Biochemist: The target is a STAS domain-containing protein from Planctomycetaceae.

Its sequence: MKTAQETFDVYQSGELCVIGFGDRDPLDISVPDCQDELNRLIEKTGGKALAVDMTGLKLIASGMLGLLASLNRDGVRVMLFNPSEDILEVLDITNLNQLISTHTVEV

The starting antibody Fv: VH: EVQLQQSGAELVRPGASVKLSCTASGFRFTIHLMHWVKQRPEQGLEWIGRILPKYGATRYAPKFQDKATITADTSSNTAYLQLSSLTSEDTAVYYCTRGKLLRDNVLDYWGQGTTLTVSS VL: DIQMTQTTSSLSASLGDRVTISCRASQDISNYLNWYQQKPDGTVKLLIYYASNLQSGVPSRFSGSGSGTDYSLTISNLEQEDIATYFCQQYYKLPLTFGGGTKLEIK

Predicted complex (target, then binder):
Amino acid sequence: MKTAQETFDVYQSGELCVIGFGDRDPLDISVPDCQDELNRLIEKTGGKALAVDMTGLKLIASGMLGLLASLNRDGVRVMLFNPSEDILEVLDITNLNQLISTHTVEV
Amino acid sequence: EVQLQQSGAELVRPGASVKLSCTASGFRFTIHLMHWVKQRPEQGLEWIGRILPKYGATRYAPKFQDKATITADTSSNTAYLQLSSLTSEDTAVYYCTRGKLLRDNVLDYWGQGTTLTVSS
Amino acid sequence: DIQMTQTTSSLSASLGDRVTISCRASQDISNYLNWYQQKPDGTVKLLIYYASNLQSGVPSRFSGSGSGTDYSLTISNLEQEDIATYFCQQYYKLPLTFGGGTKLEIK
């Protein structure tokens, strides 16, 4: 039985959930485990929006962006904060920038 | 048109090293995971590992951790597989293959394969 | 490591037949399952990803089904060009692992 977030940290929970990947290697995060953990978080909190802190990430596995897009299709408003230029390029090539909003804020 | 062009067949002696190449065209090489797969008739297909070319970040199957080194050269759109301390068990066909965007470990295009023969 | 088993190593069928190839995982892989075709000349192509999604450019006579530990590839209306070996592959966890293959021959 899996009851804790192993693939991300939760900074805020509720109708808006805020998460980040901390010191984890972003290219080694298990997409299946993250999918299960995100689904549990959203179900537990009744979350309607998910903000992902990407500050300091150079790239994340593109499968993770695919997972976030699937949450958006399921009705969860997904927002990325401080995505790198490489992440923005993948969003553009895949047209996910039309589904997932991005925001740049000073740190 | 996506293409993965692999280097030609190799015949090498036990104990040597070899470096196989895979040159990509028709897609953004730097952002796709590039994978290597070994095939022997009686052992089937075995995943060796993968690299994200832009950052050189690699993961290997435990079985190949001490045998294989995967590198990439983004200026030539070429991925490499180096195999060390060759034995007869390394005689195989080696494929490079591309990870699908948004589905990293789905191997959507494959090179033609490179035959490696290790003989005394 | 997750073991992938294709118990049928070779299979003969007639042109126009419907053929089903089975694949079993040693644990639940939650549809993280791909199918590949390897022609006699060694050419490998992706057919199906995520258990049932048809890869672009693959004929619709190919379909995938299954869940949990048990998955199948179905080829309807078998054609001469379908002579090949078919491999399943899980991507639920690293290392990626393949089934032993099912060689399809036309009688």

Structural biologist: All the structures and binding effects we discuss are computed predictions, not laboratory measurements.

Biochemist: Numbering each chain sequentially, what does L to R at heavy-chain position 101 do?

Structural biologist: It is predicted to be strongly deleterious. Leucine rests against target S62 and T94, whereas the arginine candidate has no reliable placement. A long, charged side chain probably fits poorly there.

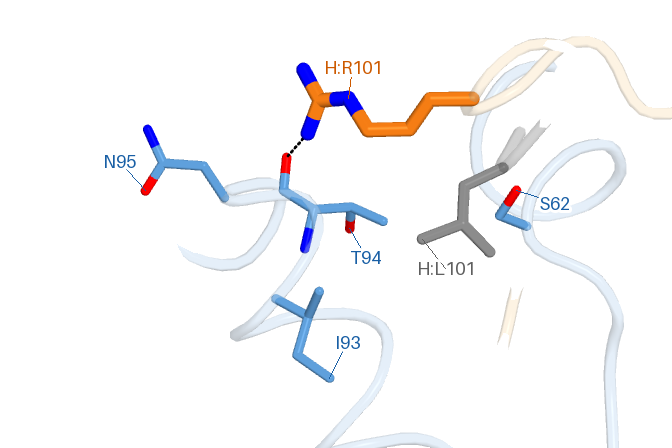
Heavy-chain L to R at position 101, with the old side chain gray, the new one orange, and target S62, I93, T94 and N95 blue. In every panel, a dashed line is a polar contact in that particular model; the text goes by what most predictions agree on, which may be fewer bonds.

Biochemist: And D to N at heavy-chain position 104?

Structural biologist: That is far inferior by the score. Aspartate lies against target A61 and S62, hydrogen bonding to the S62 side chain and the backbone of S62 and G63. Asparagine leaves the docking uncertain. Their shapes are similar, so the negative charge may be what suits this start of a helix.

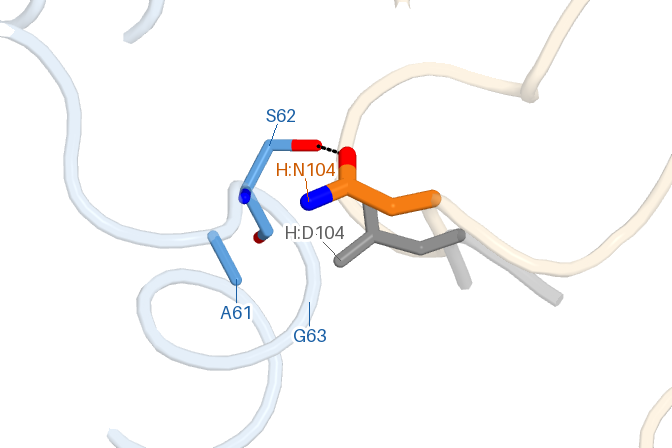
Heavy-chain D to N at position 104, beside target A61, S62 and G63.

Biochemist: What about heavy-chain R to Y at position 28 with Y to K at position 55?

Structural biologist: The pair is predicted to be very deleterious. Heavy-chain R28 forms a salt bridge with target E89, while heavy-chain Y55 meets target K58 and L59 and hydrogen bonds to D86. No dependable complex emerges after the swaps, and neither can be blamed alone.

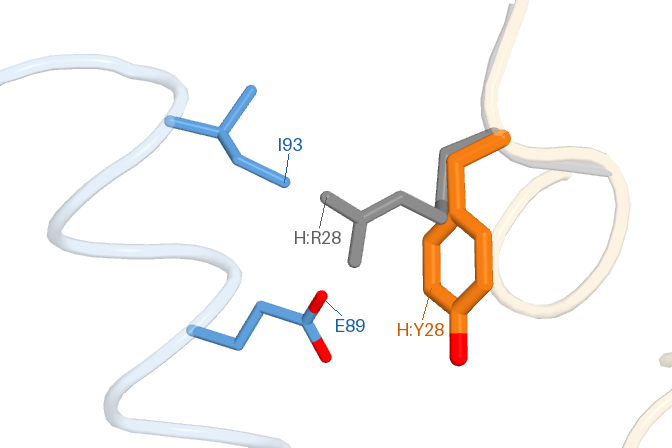
Heavy-chain R to Y at position 28, overlaid on the parent's pose near target E89 and I93.

Biochemist: Next, L to R at heavy-chain position 102 and Y to Q at light-chain position 91?

Structural biologist: Together they are predicted to be neutral, so the parent sequence stays. Arginine keeps the backbone hydrogen bond to target S62 and the L96 contact, trading other packing for a bond to the T94 backbone. Either light-chain residue only grazes target P32. Elsewhere, heavy-chain K54 replaces R28 as partner to target E89, heavy-chain I31 reaches target I93, and heavy-chain D104 loses some contacts. Gains and losses may cancel.

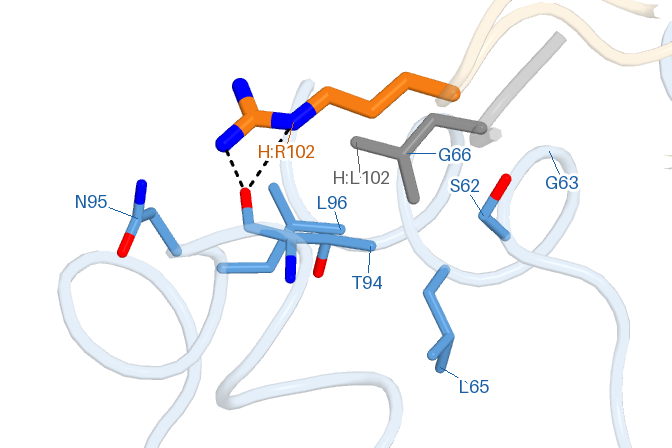
Heavy-chain L to R at position 102, among target S62, L65, G66, T94 and L96.

Biochemist: How does K to H at heavy-chain position 54 fare?

Structural biologist: It is inferior by the score. Lysine's packing and salt bridge with target D86 give way to a hydrogen bond. Shorter and mostly uncharged, histidine is probably a poorer partner for that acid.

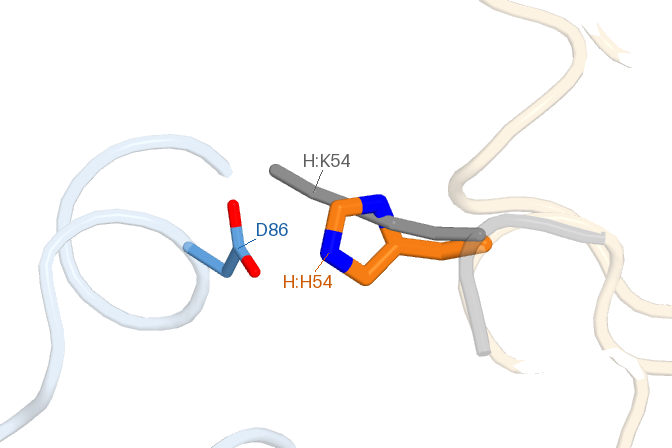
Heavy-chain K to H at position 54, beside target D86.

Biochemist: And R to A at heavy-chain position 103 with Y to W at light-chain position 32?

Structural biologist: This candidate is superior by the score and becomes the parent sequence. The light-chain tyrosine touches target P32 and hydrogen bonds to Q35; tryptophan instead spreads across V31, P32 and Q35. Heavy-chain position 103 only skims target S62 and G63 either way. The broader ring may cover the helix better, but the swaps' contributions cannot be separated.

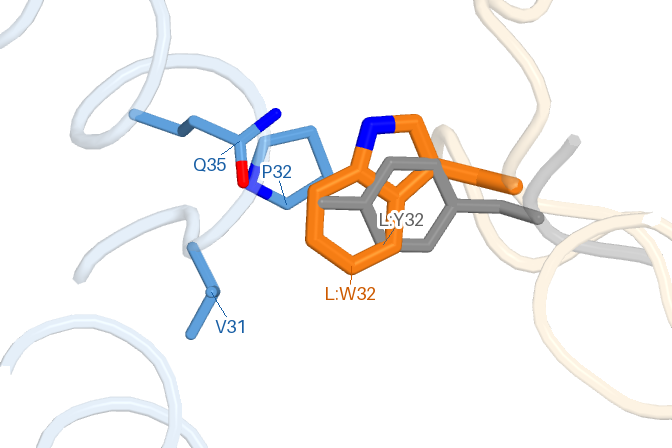
Light-chain Y to W at position 32, with target V31, P32 and Q35.

Biochemist: What of heavy-chain R to N at position 59 plus D to N at position 104?

Structural biologist: By the score, it is far inferior. At heavy-chain position 59, the salt bridge to target D28 becomes a hydrogen bond. Heavy-chain N104 retains the hydrogen bonds to target S62 and G63 but loses the packing against A61 and S62. Neutral amides seem poor substitutes for these charges.

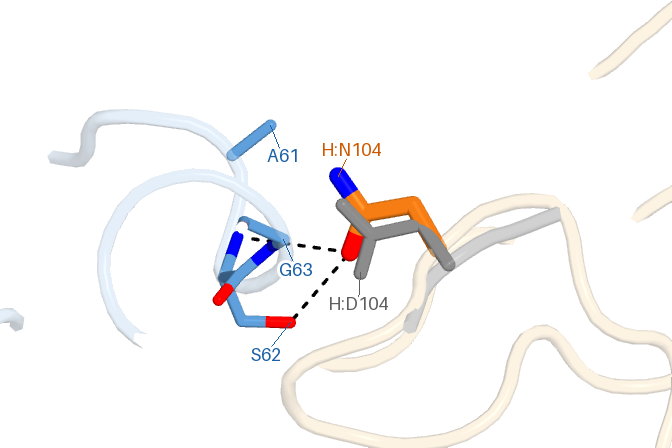
Heavy-chain D to N at position 104, near target A61, S62 and G63.

Biochemist: What happens with L to I at heavy-chain position 102?

Structural biologist: A strongly deleterious effect is predicted. Leucine nestles among target S62, L65, G66, T94 and L96, while isoleucine yields no trustworthy arrangement. Since arginine is tolerated in a paired swap, the trouble may be branching next to the backbone, which hydrogen bonds to target S62.

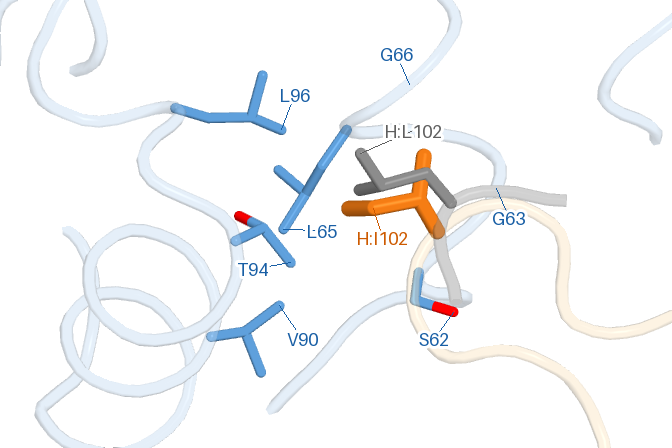
Heavy-chain L to I at position 102, among target S62, L65, G66, T94 and L96.

Biochemist: And heavy-chain R to M at position 50 with D to T at position 104?

Structural biologist: That candidate is far inferior by the score. The parent's hydrogen bonds run from heavy-chain R50 to the target L27 backbone, and from heavy-chain D104 to target S62 and G63. The new contacts cannot be assigned with confidence, though losing the aspartate could be enough to explain the result.

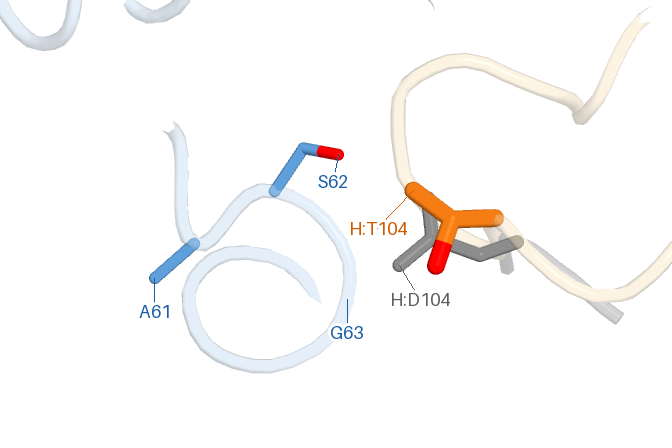
Heavy-chain D to T at position 104, beside target A61, S62 and G63.

Biochemist: How about heavy-chain K to H at position 100 and D to K at position 104?

Structural biologist: These are predicted to be highly deleterious, with no settled binding mode. Heavy-chain K100 hardly reaches target S62, so suspicion falls on reversing the charge beside target S62 and G63, although that swap is not isolated.

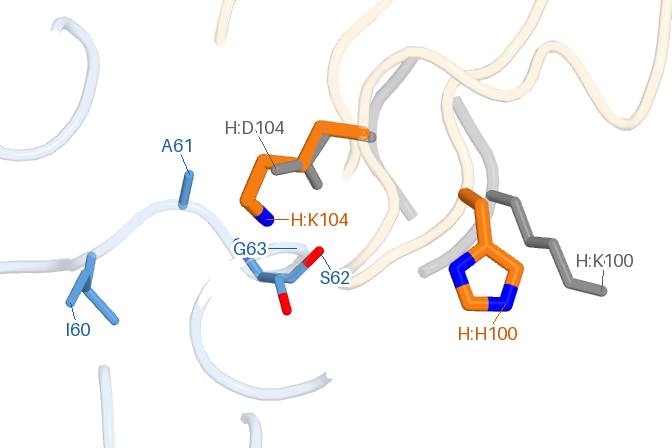
Heavy-chain K to H at position 100 and D to K at position 104, overlaid on the parent's pose near target I60 through G63.

Biochemist: Next, Y to G at heavy-chain position 55 with Y to R at light-chain position 50?

Structural biologist: The prediction is neutral, and neither swap is kept. Glycine gives up tyrosine's contacts with target K58 and D86 and merely brushes L59. The light-chain swap loses a hydrogen bond to target Q35, and heavy-chain D104 loses packing against target S62. The contacts don't explain why this costs so little.

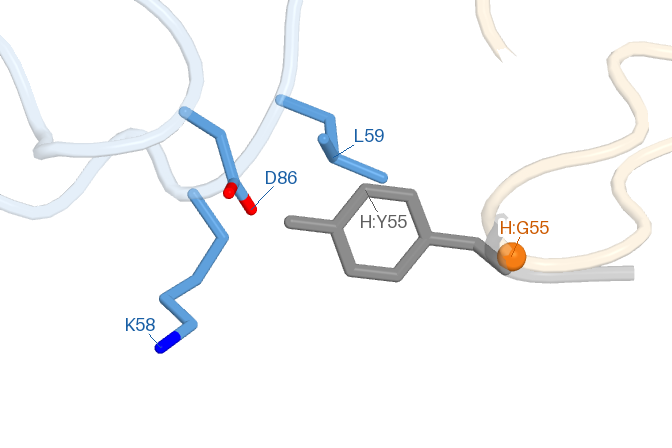
Heavy-chain Y to G at position 55, with target K58, L59 and D86.

Biochemist: What does L to Q at heavy-chain position 52 do?

Structural biologist: It is predicted to be beneficial and enters the parent sequence. Both residues lie against target L27 and L59, but now heavy-chain Y55 also meets target L27, and heavy-chain R59 rests against target D28. Glutamine may help its neighbours settle; its own contacts offer no explanation.

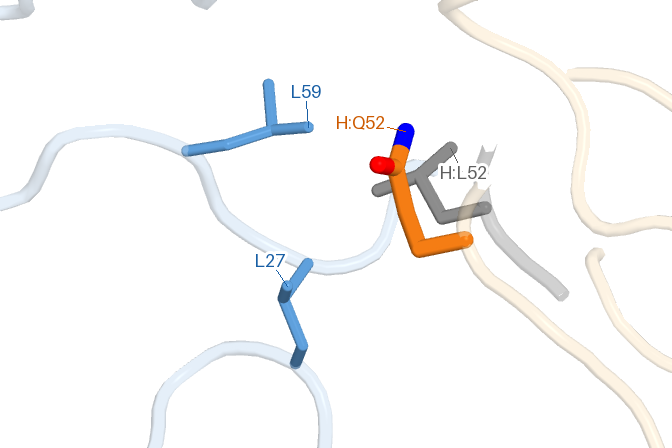
Heavy-chain L to Q at position 52, beside target L27 and L59.

Biochemist: And W to R at light-chain position 32?

Structural biologist: The result is far inferior by the score. Arginine touches target P32 and hydrogen bonds to Q35, but lacks tryptophan's packing against V31 and Q35. Heavy-chain Y55 also loses target L27. Tyrosine makes much the same contacts as arginine, so the missing ring or added charge may matter too.

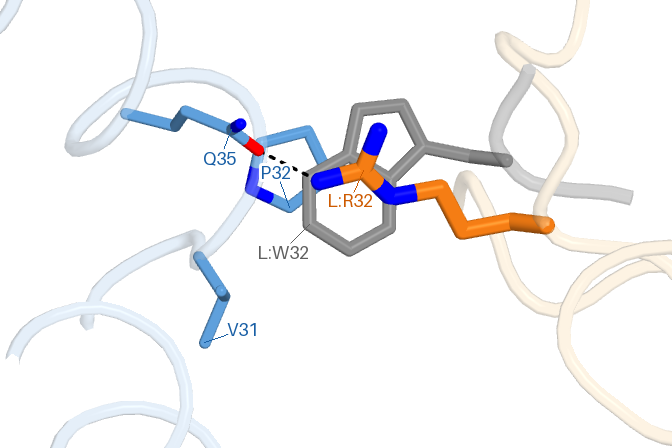
Light-chain W to R at position 32, with target V31, P32 and Q35.

Biochemist: What about heavy-chain Y to E at position 55 with L to Y at position 102?

Structural biologist: This pair is predicted to be strongly deleterious. Glutamate keeps only the packing against target L59 and puts negative charge near D86, probably repelling it. The new tyrosine gains hydrogen bonds to target T94 but loses packing against S62 and L65. Other contacts shift as well, and either swap could be responsible.

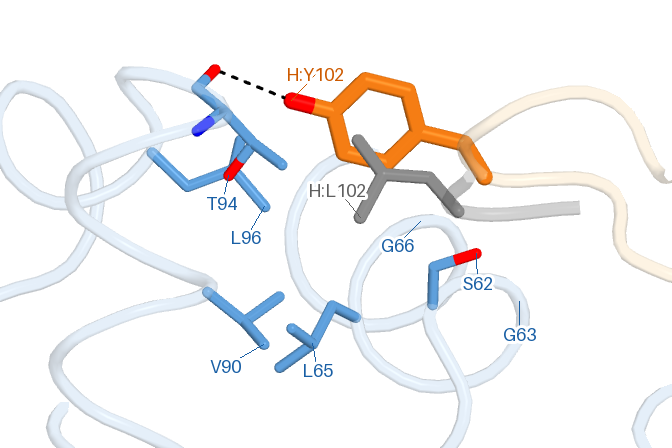
Heavy-chain L to Y at position 102, among target S62, L65, G66, T94 and L96.

Biochemist: And D to H at heavy-chain position 104 with Y to V at light-chain position 91?

Structural biologist: By the score, that is far inferior, and the antibody cannot be placed reliably. Light-chain Y91 scarcely meets target P32, so replacing the aspartate that bonds to target S62 and G63 with a bulky ring is the likelier cause.

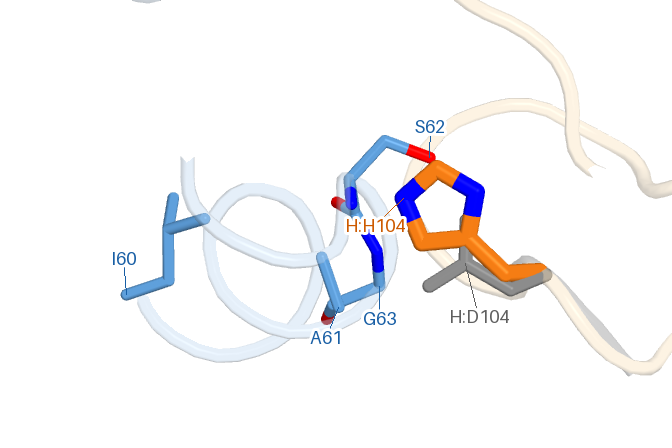
Heavy-chain D to H at position 104, overlaid on the parent's pose near target I60 through G63.

Biochemist: How do heavy-chain I to K at position 31 and R to F at position 50 fare?

Structural biologist: The candidate is superior by the score, and both swaps are kept. Isoleucine touches target V90, whereas lysine lies along E89 and forms salt bridges with D86 and E89. Heavy-chain R50 by now only grazes target L27 and D28, and phenylalanine just brushes L27. Heavy-chain R59 gains a salt bridge to target D25, though heavy-chain Y55, R59 and L102 each shed some packing. Better charge pairing plausibly helps, but neither swap earns sole credit.

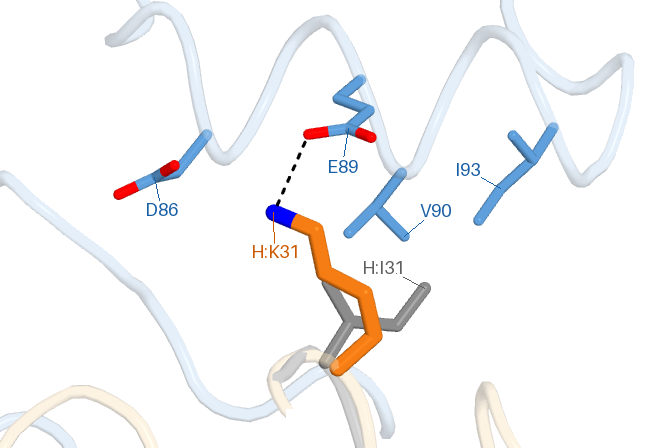
Heavy-chain I to K at position 31, near target D86, E89, V90 and I93.

Biochemist: Which design is best overall?

Structural biologist: That last candidate, which is far superior to the start by the score and has a confidently predicted interface. It carries heavy-chain K31, F50, Q52 and A103, plus light-chain W32.

Its sequence: VH: EVQLQQSGAELVRPGASVKLSCTASGFRFTKHLMHWVKQRPEQGLEWIGFIQPKYGATRYAPKFQDKATITADTSSNTAYLQLSSLTSEDTAVYYCTRGKLLADNVLDYWGQGTTLTVSS VL: DIQMTQTTSSLSASLGDRVTISCRASQDISNWLNWYQQKPDGTVKLLIYYASNLQSGVPSRFSGSGSGTDYSLTISNLEQEDIATYFCQQYYKLPLTFGGGTKLEIK

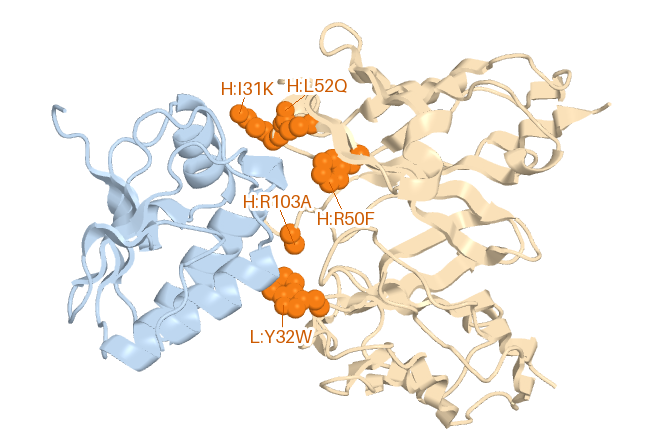
The final complex, with the target pale blue, the binder pale orange and side chains that differ from the start as orange spheres.

Biochemist: So what does this target want from a binder?

Structural biologist: The predictions favor aspartate at heavy-chain position 104 against target S62 and G63, with leucines at heavy-chain positions 101 and 102 around target T94. They favor tryptophan at light-chain position 32 over target V31, P32 and Q35, and glutamine at heavy-chain position 52 beside target L59. Positive side chains suit the acidic patches: heavy-chain R28, K31 and K54 face target D86 and E89, while heavy-chain R59 faces target D25 and D28.

On the heavy chain, the predictions argue against replacing D104, and against arginine at 101, isoleucine at 102, histidine at 54 and possibly an acid at 55. On the light chain, they disfavor trading the aromatic ring at position 32 for arginine.